# Mutating a nanobody against a DUF4325 domain-containing protein

Target, a DUF4325 domain-containing protein from Pseudomonadota: MYQIKIAKDFSRTPGGRHKRLGPASGEEFRDVLVQTLKMHPNENIEIIFDGAEGYGSSFLEEAFGGLVRLNLFPDNIIRDRLILTANSPDFETYVSETKQYIRDAISRKSIRR

Starting nanobody, numbered sequentially along the chain: QVQLVESGGGLVQPGGSLRLSCAASGFTFIMSRMNWYRQVPGQGLEWVTSIYLSGSTYYADSVKGRFTVSRDNPKSTVSLQMNSLKPEDTGVYYCMARSFLKGGTTHWGQGTQVTVSS

Modelled complex:
């Protein structure tokens, strides 16, 4: 299983939704997720949320909901192979919120079908 | 061992062109945002341009329309095409990599001199 520690590997201070708004944006973390999935096509990817100063809803929605919207991977790959982890209770809400953004993005695609 | 090696600098007349290159090794290039900075005499480092993992590009206002950044992932290189050069573009140009994963790291090249002068 390949690990990404957001705070160590990306940023302790994740930014806003878009690259044009500043560094460590949701769009940039989405890029990291895309490349990681391509590099590890047969492996689960664990995403560790602990250690950051916090996450904006727009960051999480763009990185993970946006990953679904890109349509580069089957929805089951995104839903089932991204293992979202919070080791501290302080970060559990971010994980739950992120799972909801993934489900919502998938659901919106299914409504069109 | 991480290396970023810039090349292509030199002396050029106003209105001329140069193409800088940055050869990268020792880190995961496809997981890196690549950047060009310049040190203009008497000023701090100035951000010039960035090219993201996706290929998206952003430019400082002072170079928009004149400079074009590109990346060649198979060759692990970044290029900066500089057209319509002005004396105020004179400086040392540095390639910088913000590499994600493995603890997230920043790497700087040694720089290449660009001189725009009659």
């Amino acid at each position: 299983m390949y690990q990404i520690k957001i705070a160590k590997d990306f940023s302790r201070t994740p930014g806003g939704r878009h690259k044009r708004l500043g560094p460590a944006s949701g769009e940039e973390f989405r890029d990291v997720l895309v490349q990681t999935l391509k590099m590890h096509p047969n492996e689960n990817i664990e995403i560790i949320f602990d250690g950051a100063e916090g996450y904006g809803s727009s960051f999480l929605e763009e990185a993970f909901g946006g990953l679904v919207r890109l349509n580069l991977f089957p929805d089951n790959i995104i839903r089932d192979r991204l293992i979202l982890t919070a080791n501290s209770p302080d970060f559990e809400t971010y994980v739950s919120e992120t799972k909801q953004y993934i489900r919502d993005a998938i659901s919106r695609k299914s409504i069109r079908r | 061992q991480v290396q970023l090696v810039e090349s292509g600098g030199g002396l050029v007349q106003p209105g001329g062109s140069l193409r800088l290159s940055c050869a990268a090794s020792g880190f995961t290039f496809i997981m890196s945002r690549m950047n060009w900075y310049r040190q203009v005499p008497g000023q701090g480092l100035e951000w010039v341009t960035s090219i993201y993992l996706s290929g998206s590009t952003y430019y400082a206002d002072s170079v928009k329309g004149r400079f074009t950044v590109s990346r060649d992932n198979p060759k692990s290189t970044v290029s900066l095409q500089m057209n319509s050069l002005k004396p105020e573009d004179t400086g040392v140009y540095y390639c910088m990599a913000r590499s994600f994963l493995k603890g997230g790291t920043t790497h700087w090249g040694q720089g290449t001199q660009v001189t725009v002068s009659s």

Every structure and outcome here is a prediction, and none comes from a binding experiment.

## Leu101Val

What does a shorter branched side chain do in CDR3?

Result: Leu101Val is predicted to be beneficial and becomes the running best. Leucine rests against target Tyr2 and Ile4 and makes a backbone hydrogen bond with Asp9, whereas valine only grazes Asp9. The lost contacts do not explain the gain.

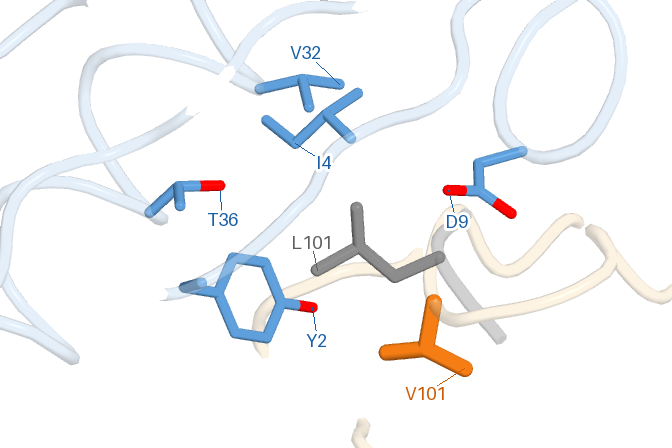
Leu101Val near target Tyr2, Ile4 and Asp9, with the old side chain gray, the new one orange and target residues blue. Dashes in these pictures mark polar contacts in a single prediction; the text goes by what most predictions agree on, which may be fewer bonds.

## Tyr58Phe and Phe100Trp

Can one ring lose its hydroxyl while another grows?

Result: The calculation strongly disfavors this mutant and cannot place it reliably. Binder Tyr58 normally lies against target Lys19 and Arg20, and Phe100 against Phe10, Glu28 and Val32. Tryptophan may crowd that site, or the hydroxyl may be missed.

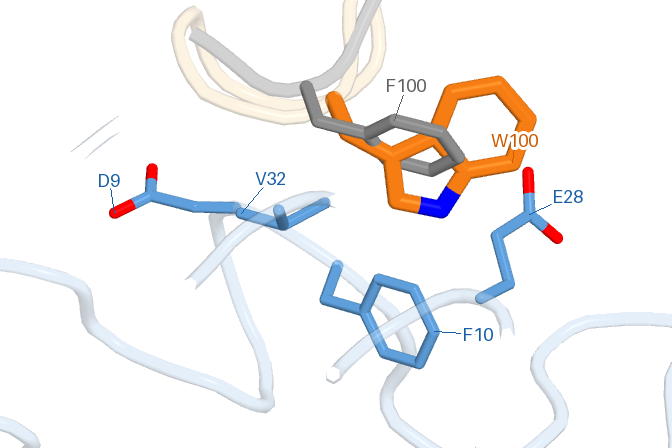
Phe100Trp with target Phe10, Glu28 and Val32.

## Gly104Tyr

Is there a place for a ring late in CDR3?

Result: Gly104Tyr is far inferior by the score. Glycine brushes target Lys8 and Asp9; tyrosine finds no lasting contact, and binder Ile30 loses its contact with target Gln35. The loop may depend on glycine's small size or flexibility.

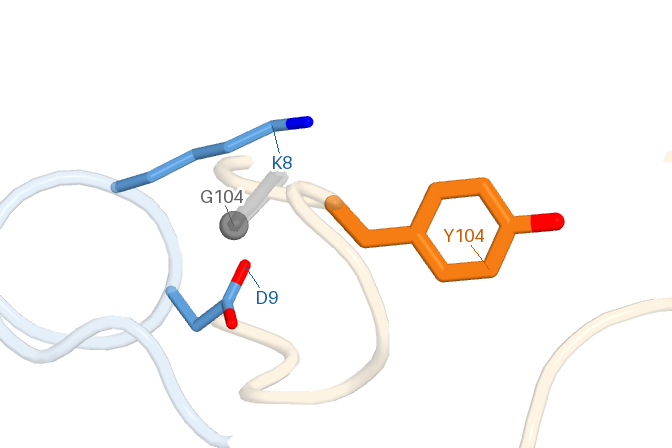
Gly104Tyr with target Lys8 and Asp9.

## Arg33Trp and Leu53Phe

How do added aromatics fare in CDR1 and CDR2?

Result: By the model, this mutant is much less likely to bind, and its position is uncertain. Tryptophan cannot replace the salt bridge from binder Arg33 to target Glu28. Phenylalanine may also be too bulky where Leu53 meets target Asp31 and Val32.

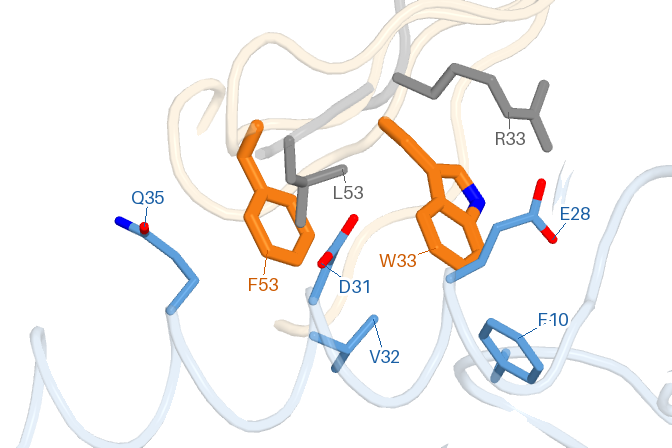
Arg33Trp and Leu53Phe with target Glu28, Asp31 and Val32.

## Tyr52Phe and Ser56Asn

What follows from two conservative mutations in CDR2?

Result: The pair is predicted to be deleterious. Phe52 lies against target Lys19 and Glu28 as tyrosine does, and Asn56 keeps serine's hydrogen bond to Lys19. With the same partners retained, the contacts leave the decline unexplained.

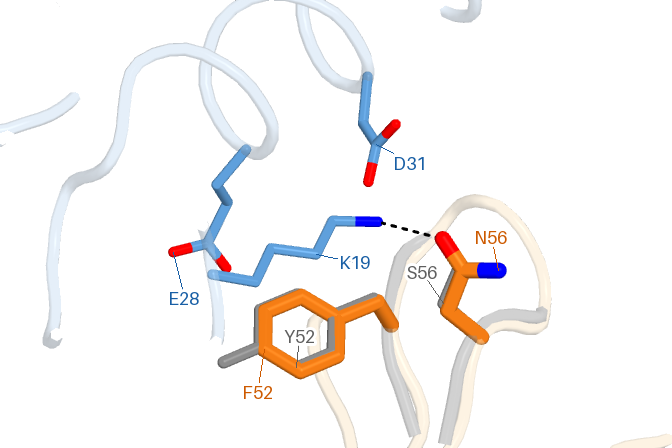
Tyr52Phe and Ser56Asn with target Lys19 and Glu28.

## Leu53Trp and Ser56Asp

What if CDR2 gains a large ring and a negative charge?

Result: The mutant is far inferior by the score, with no dependable placement. Aspartate could in principle suit target Lys19, to which binder Ser56 hydrogen-bonds. Tryptophan may overfill the space that Leu53 occupies against target Asp31 and Val32.

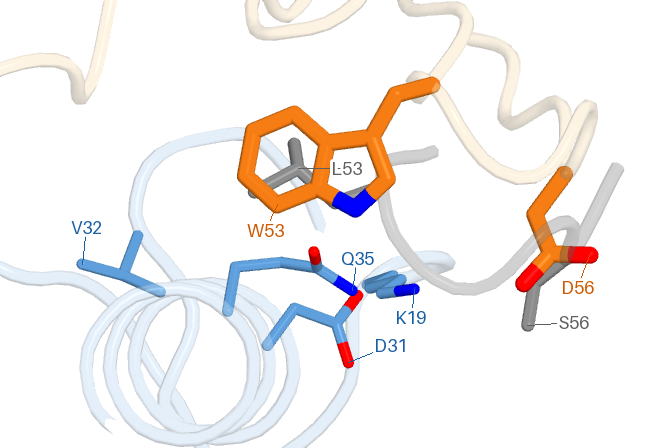
Leu53Trp and Ser56Asp with target Lys19, Asp31 and Val32.

## Lys102Asn and Thr105Ser

Do smaller polar residues suit CDR3?

Result: The calculation favors this mutant, which becomes the running best and retains Val101. Asn102, like lysine, only skims target Asp9, and neither threonine nor serine at 105 holds a contact. Any benefit may lie in the loop's own shape, since the contacts offer no explanation.

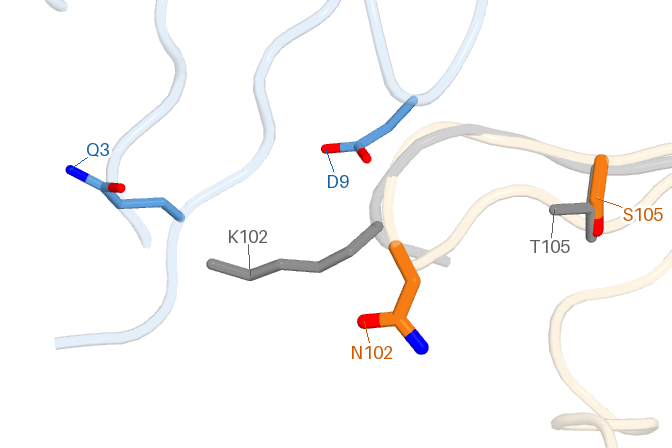
Lys102Asn and Thr105Ser with target Gln3 and Asp9.

## Arg98Tyr and Phe100Tyr

Can tyrosine serve at two CDR3 positions?

Result: These mutations are predicted to be strongly deleterious, leaving the complex ill defined. Binder Arg98 normally hydrogen-bonds to the backbone of target Phe10, which tyrosine may not reach. At 100, the added hydroxyl may fit poorly beside target Phe10 and Val32.

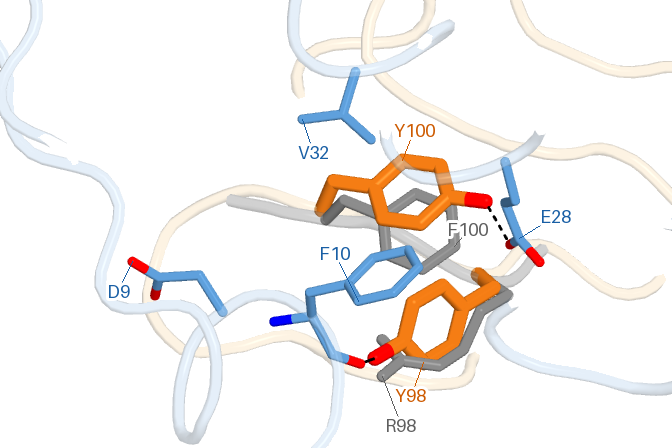
Arg98Tyr and Phe100Tyr with target Phe10, Glu28 and Val32.

## Arg98Pro and Ser99Asp

What do proline and an acid do early in CDR3?

Result: The model finds this mutant much less likely to bind and settles on no trustworthy arrangement. Proline cannot donate Arg98's hydrogen bond to target Phe10. Binder Ser99 just reaches target Asp9, so an aspartate there might be repelled.

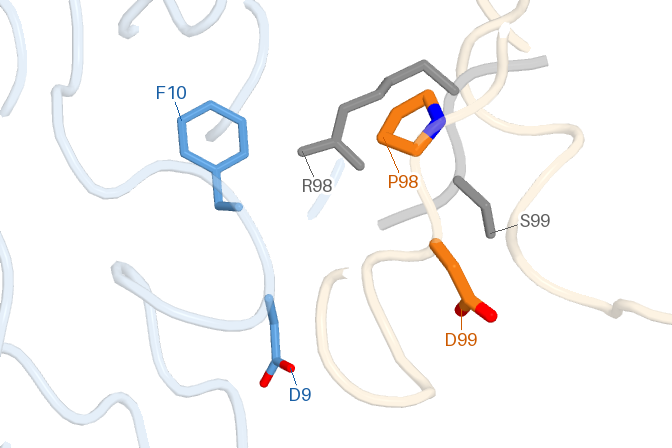
Arg98Pro and Ser99Asp with target Asp9 and Phe10.

## Ser54Pro and Ser99Asn

Are two serines, in CDR2 and CDR3, replaceable?

Result: This mutant is inferior by the score. Pro54 leans against target Asp31 but gives up serine's hydrogen bond to Lys19, a plausible cost. Asn99 stays as marginal to target Asp9 as serine is.

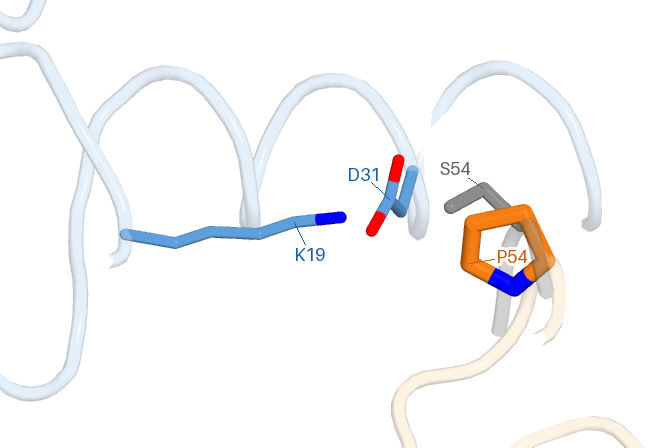
Ser54Pro with target Lys19 and Asp31.

## Tyr52Asn and Arg98Phe

What happens when CDR2 loses a ring and CDR3 gains one?

Result: The calculation heavily disfavors the pair and yields no reliable complex. Asparagine offers less surface than Tyr52 to target Lys19 and Glu28, and phenylalanine cannot make Arg98's hydrogen bond to target Phe10. Either loss could matter.

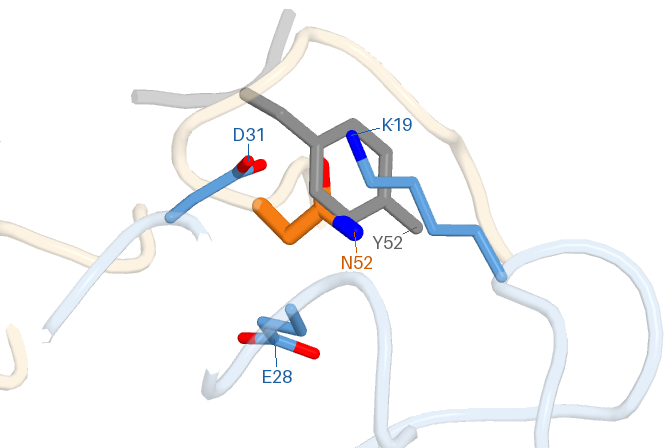
Tyr52Asn with target Lys19, Glu28 and Asp31.

## Ser54Trp and Gly104Lys

Can two small residues give way to large ones?

Result: A strongly deleterious effect is predicted, and the binder's placement is doubtful. Tryptophan removes the serine hydroxyl that bonds to target Lys19. Lysine adds bulk and positive charge where binder Gly104 passes target Lys8 and Asp9.

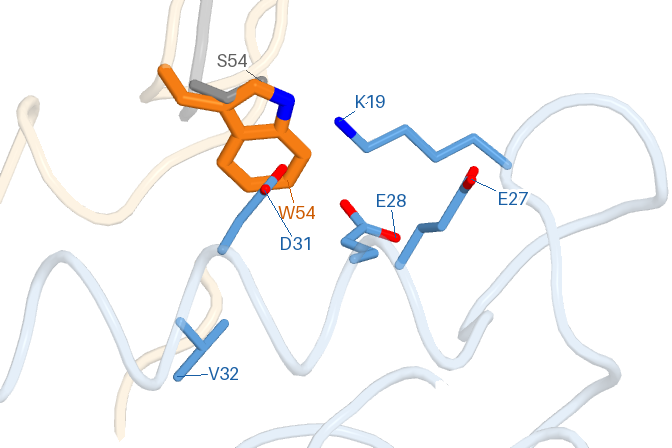
Ser54Trp, laid onto the earlier design's pose, with target Lys19, Glu28 and Asp31.

## Met31Tyr and Tyr52Lys

How does a ring in CDR1 combine with a lysine in CDR2?

Result: The mutant is much less likely to bind, by the model, which cannot position it with confidence. Flexible Met31 fits against target Val32, Gln35 and Met39, where a rigid ring may not. Lysine replaces the ring lying along target Lys19 and Glu28 and could repel Lys19.

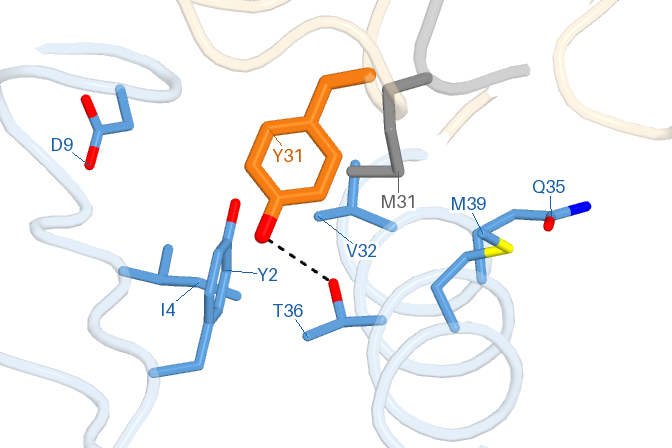
Met31Tyr with target Val32, Gln35 and Met39.

## Tyr52Lys and Ser54Tyr

What if lysine takes position 52 and tyrosine moves to 54?

Result: By the score this mutant is far inferior, and no convincing arrangement emerges. Both mutations alter binder residues that meet target Lys19, one through its ring and one through a hydrogen bond. Tyrosine at 54 seems to be no substitute.

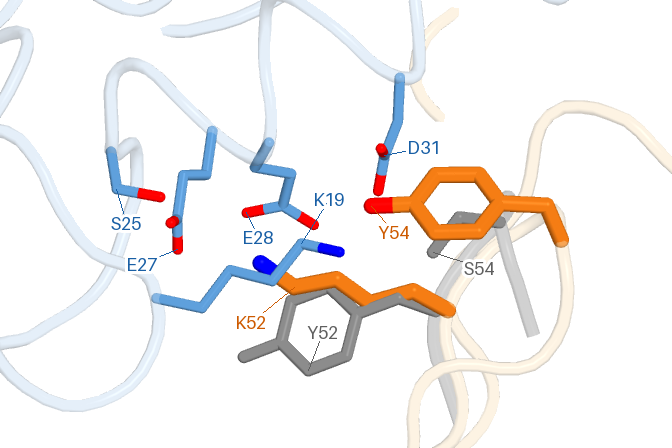
Tyr52Lys and Ser54Tyr, laid onto the earlier design's pose, with target Lys19, Glu27 and Glu28.

## Tyr52Arg and Gly103Gln

How do long polar side chains fare in CDR2 and CDR3?

Result: The pair is strongly disfavored by the calculation. Arg52 trades tyrosine's contacts with target Lys19 and Glu28 for salt bridges to Glu27 and Asp31, but approaches the like-charged Arg30. Gln103 keeps glycine's backbone hydrogen bond to target Asp9, and binder Thr28 gains contact with target Met39. However, binder Ser54 and Ser56 both lose their hydrogen bonds to Lys19, which may outweigh the new contacts.

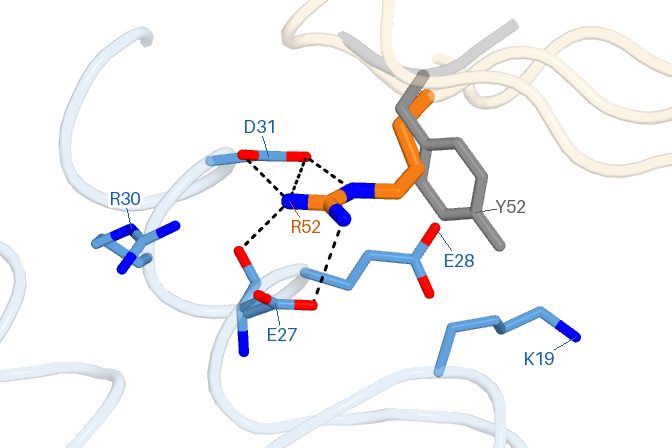
Tyr52Arg with target Lys19, Glu27, Arg30 and Asp31.

## Ile30Val and Ser56Asp

What comes of trimming CDR1 and adding an acid to CDR2?

Result: This mutant is more likely to bind, by the model, and both mutations join the running best. Val30 nestles against target Gln35 and Met39, both of which isoleucine has also reached. Asp56 turns serine's hydrogen bond with target Lys19 into a salt bridge, a plausible but unisolated source of the gain. This also points to Leu53Trp as the problem in the earlier mutant containing Ser56Asp.

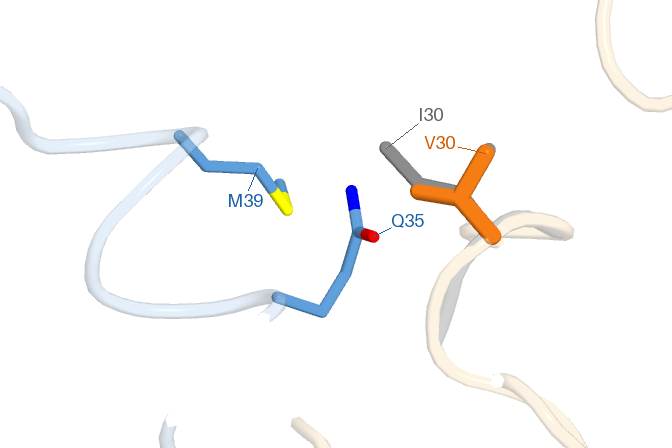
Ile30Val with target Gln35 and Met39.

## Ser54Gly and Gly104Ser

What if a serine and a glycine trade places?

Result: The exchange is predicted to be deleterious. Gly54 loses the hydrogen bond to target Lys19 and only grazes Asp31, while binder Asp56 lies against Lys19 but near the like-charged Asp31. Ser104 improves on glycine's faint contacts, hydrogen-bonding to the target Lys8 backbone and touching Asp9 and Phe10. Yet binder Arg98 loses its bond to Phe10, so the gains appear to displace more useful interactions.

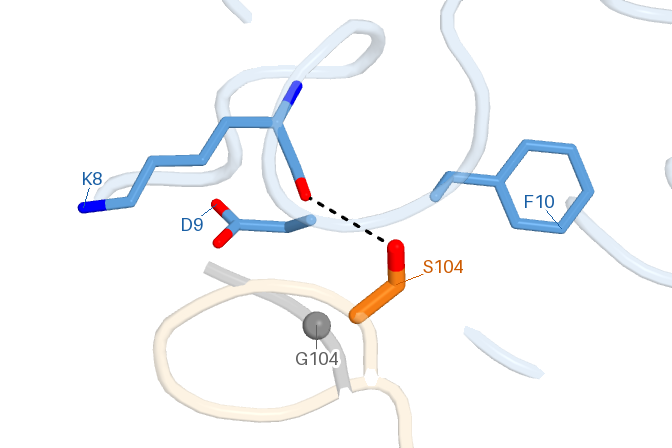
Gly104Ser with target Lys8, Asp9 and Phe10.

## Ser99Asp and Gly104Val

Does CDR3 accept an acid together with a branched residue?

Result: The calculation disfavors this mutant by a wide margin. Asp99 loses serine's slight contact with target Asp9. Val104 gains a backbone hydrogen bond with target Lys8 and presses against Asp9 and Phe10, but binder Arg98 again loses its bond to Phe10. A side chain at 104 may compete with that arginine.

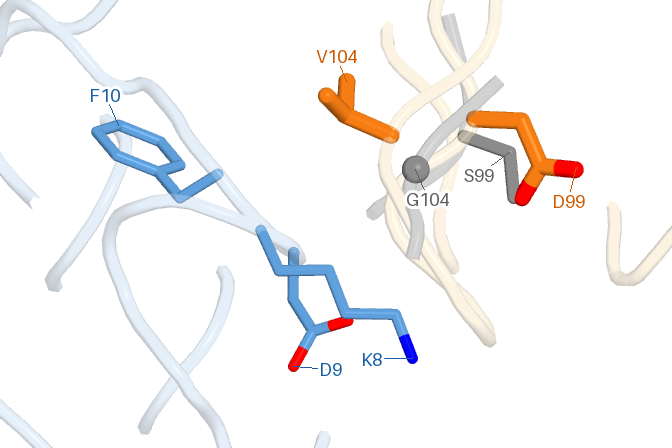
Ser99Asp and Gly104Val with target Lys8, Asp9 and Phe10.

## The final design

The best design overall carries Ile30Val, Ser56Asp, Leu101Val, Lys102Asn and Thr105Ser. It is far superior to the starting nanobody by the score, and its interface is predicted with confidence.

Final sequence: QVQLVESGGGLVQPGGSLRLSCAASGFTFVMSRMNWYRQVPGQGLEWVTSIYLSGDTYYADSVKGRFTVSRDNPKSTVSLQMNSLKPEDTGVYYCMARSFVNGGSTHWGQGTQVTVSS

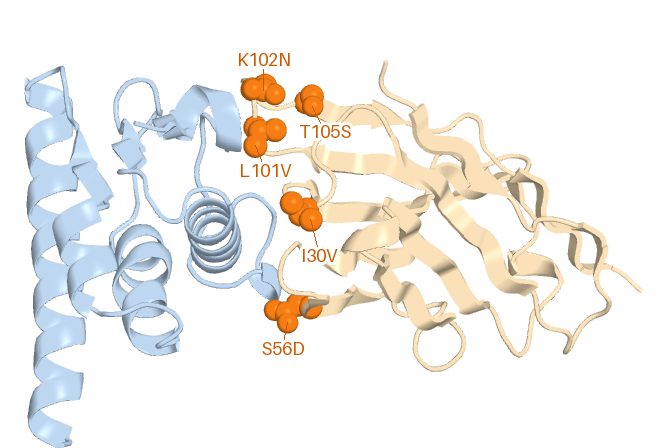
The final complex, with the target pale blue, the binder pale orange and side chains that differ from the start as orange spheres.

## What this target wants from a binder

The predictions favor a binder that meets the target's helical residues with matched charges and closely fitted side chains. Around target Lys19, they favor a ring at binder 52, serine at 54 and aspartate at 56, with Tyr58 lying along Lys19 and Arg20. Binder Arg33 supplies the positive partner for target Glu28.

Moderately sized nonpolar residues carry the packing: binder Val30 and Met31 against target Gln35 and Met39, Leu53 against Asp31 and Val32, and Phe100 against Phe10, Glu28 and Val32. In CDR3, the predictions favor Arg98 bonding to the target Phe10 backbone, the Gly103 backbone bonding to Asp9, and glycine at 104. Smaller residues at 101, 102 and 105 are favored despite making little contact.

The predictions disfavor mutants with larger rings at 31, 53 or 100, a positive charge at 52, an acid at 99, or replacements for Arg33, Ser54, Arg98 or Gly104. Only Gly104Tyr is tested alone among these, so the other cautions are inferences from pairs. New contacts are not favored when they come at the cost of the hydrogen bonds to target Lys19 or Phe10.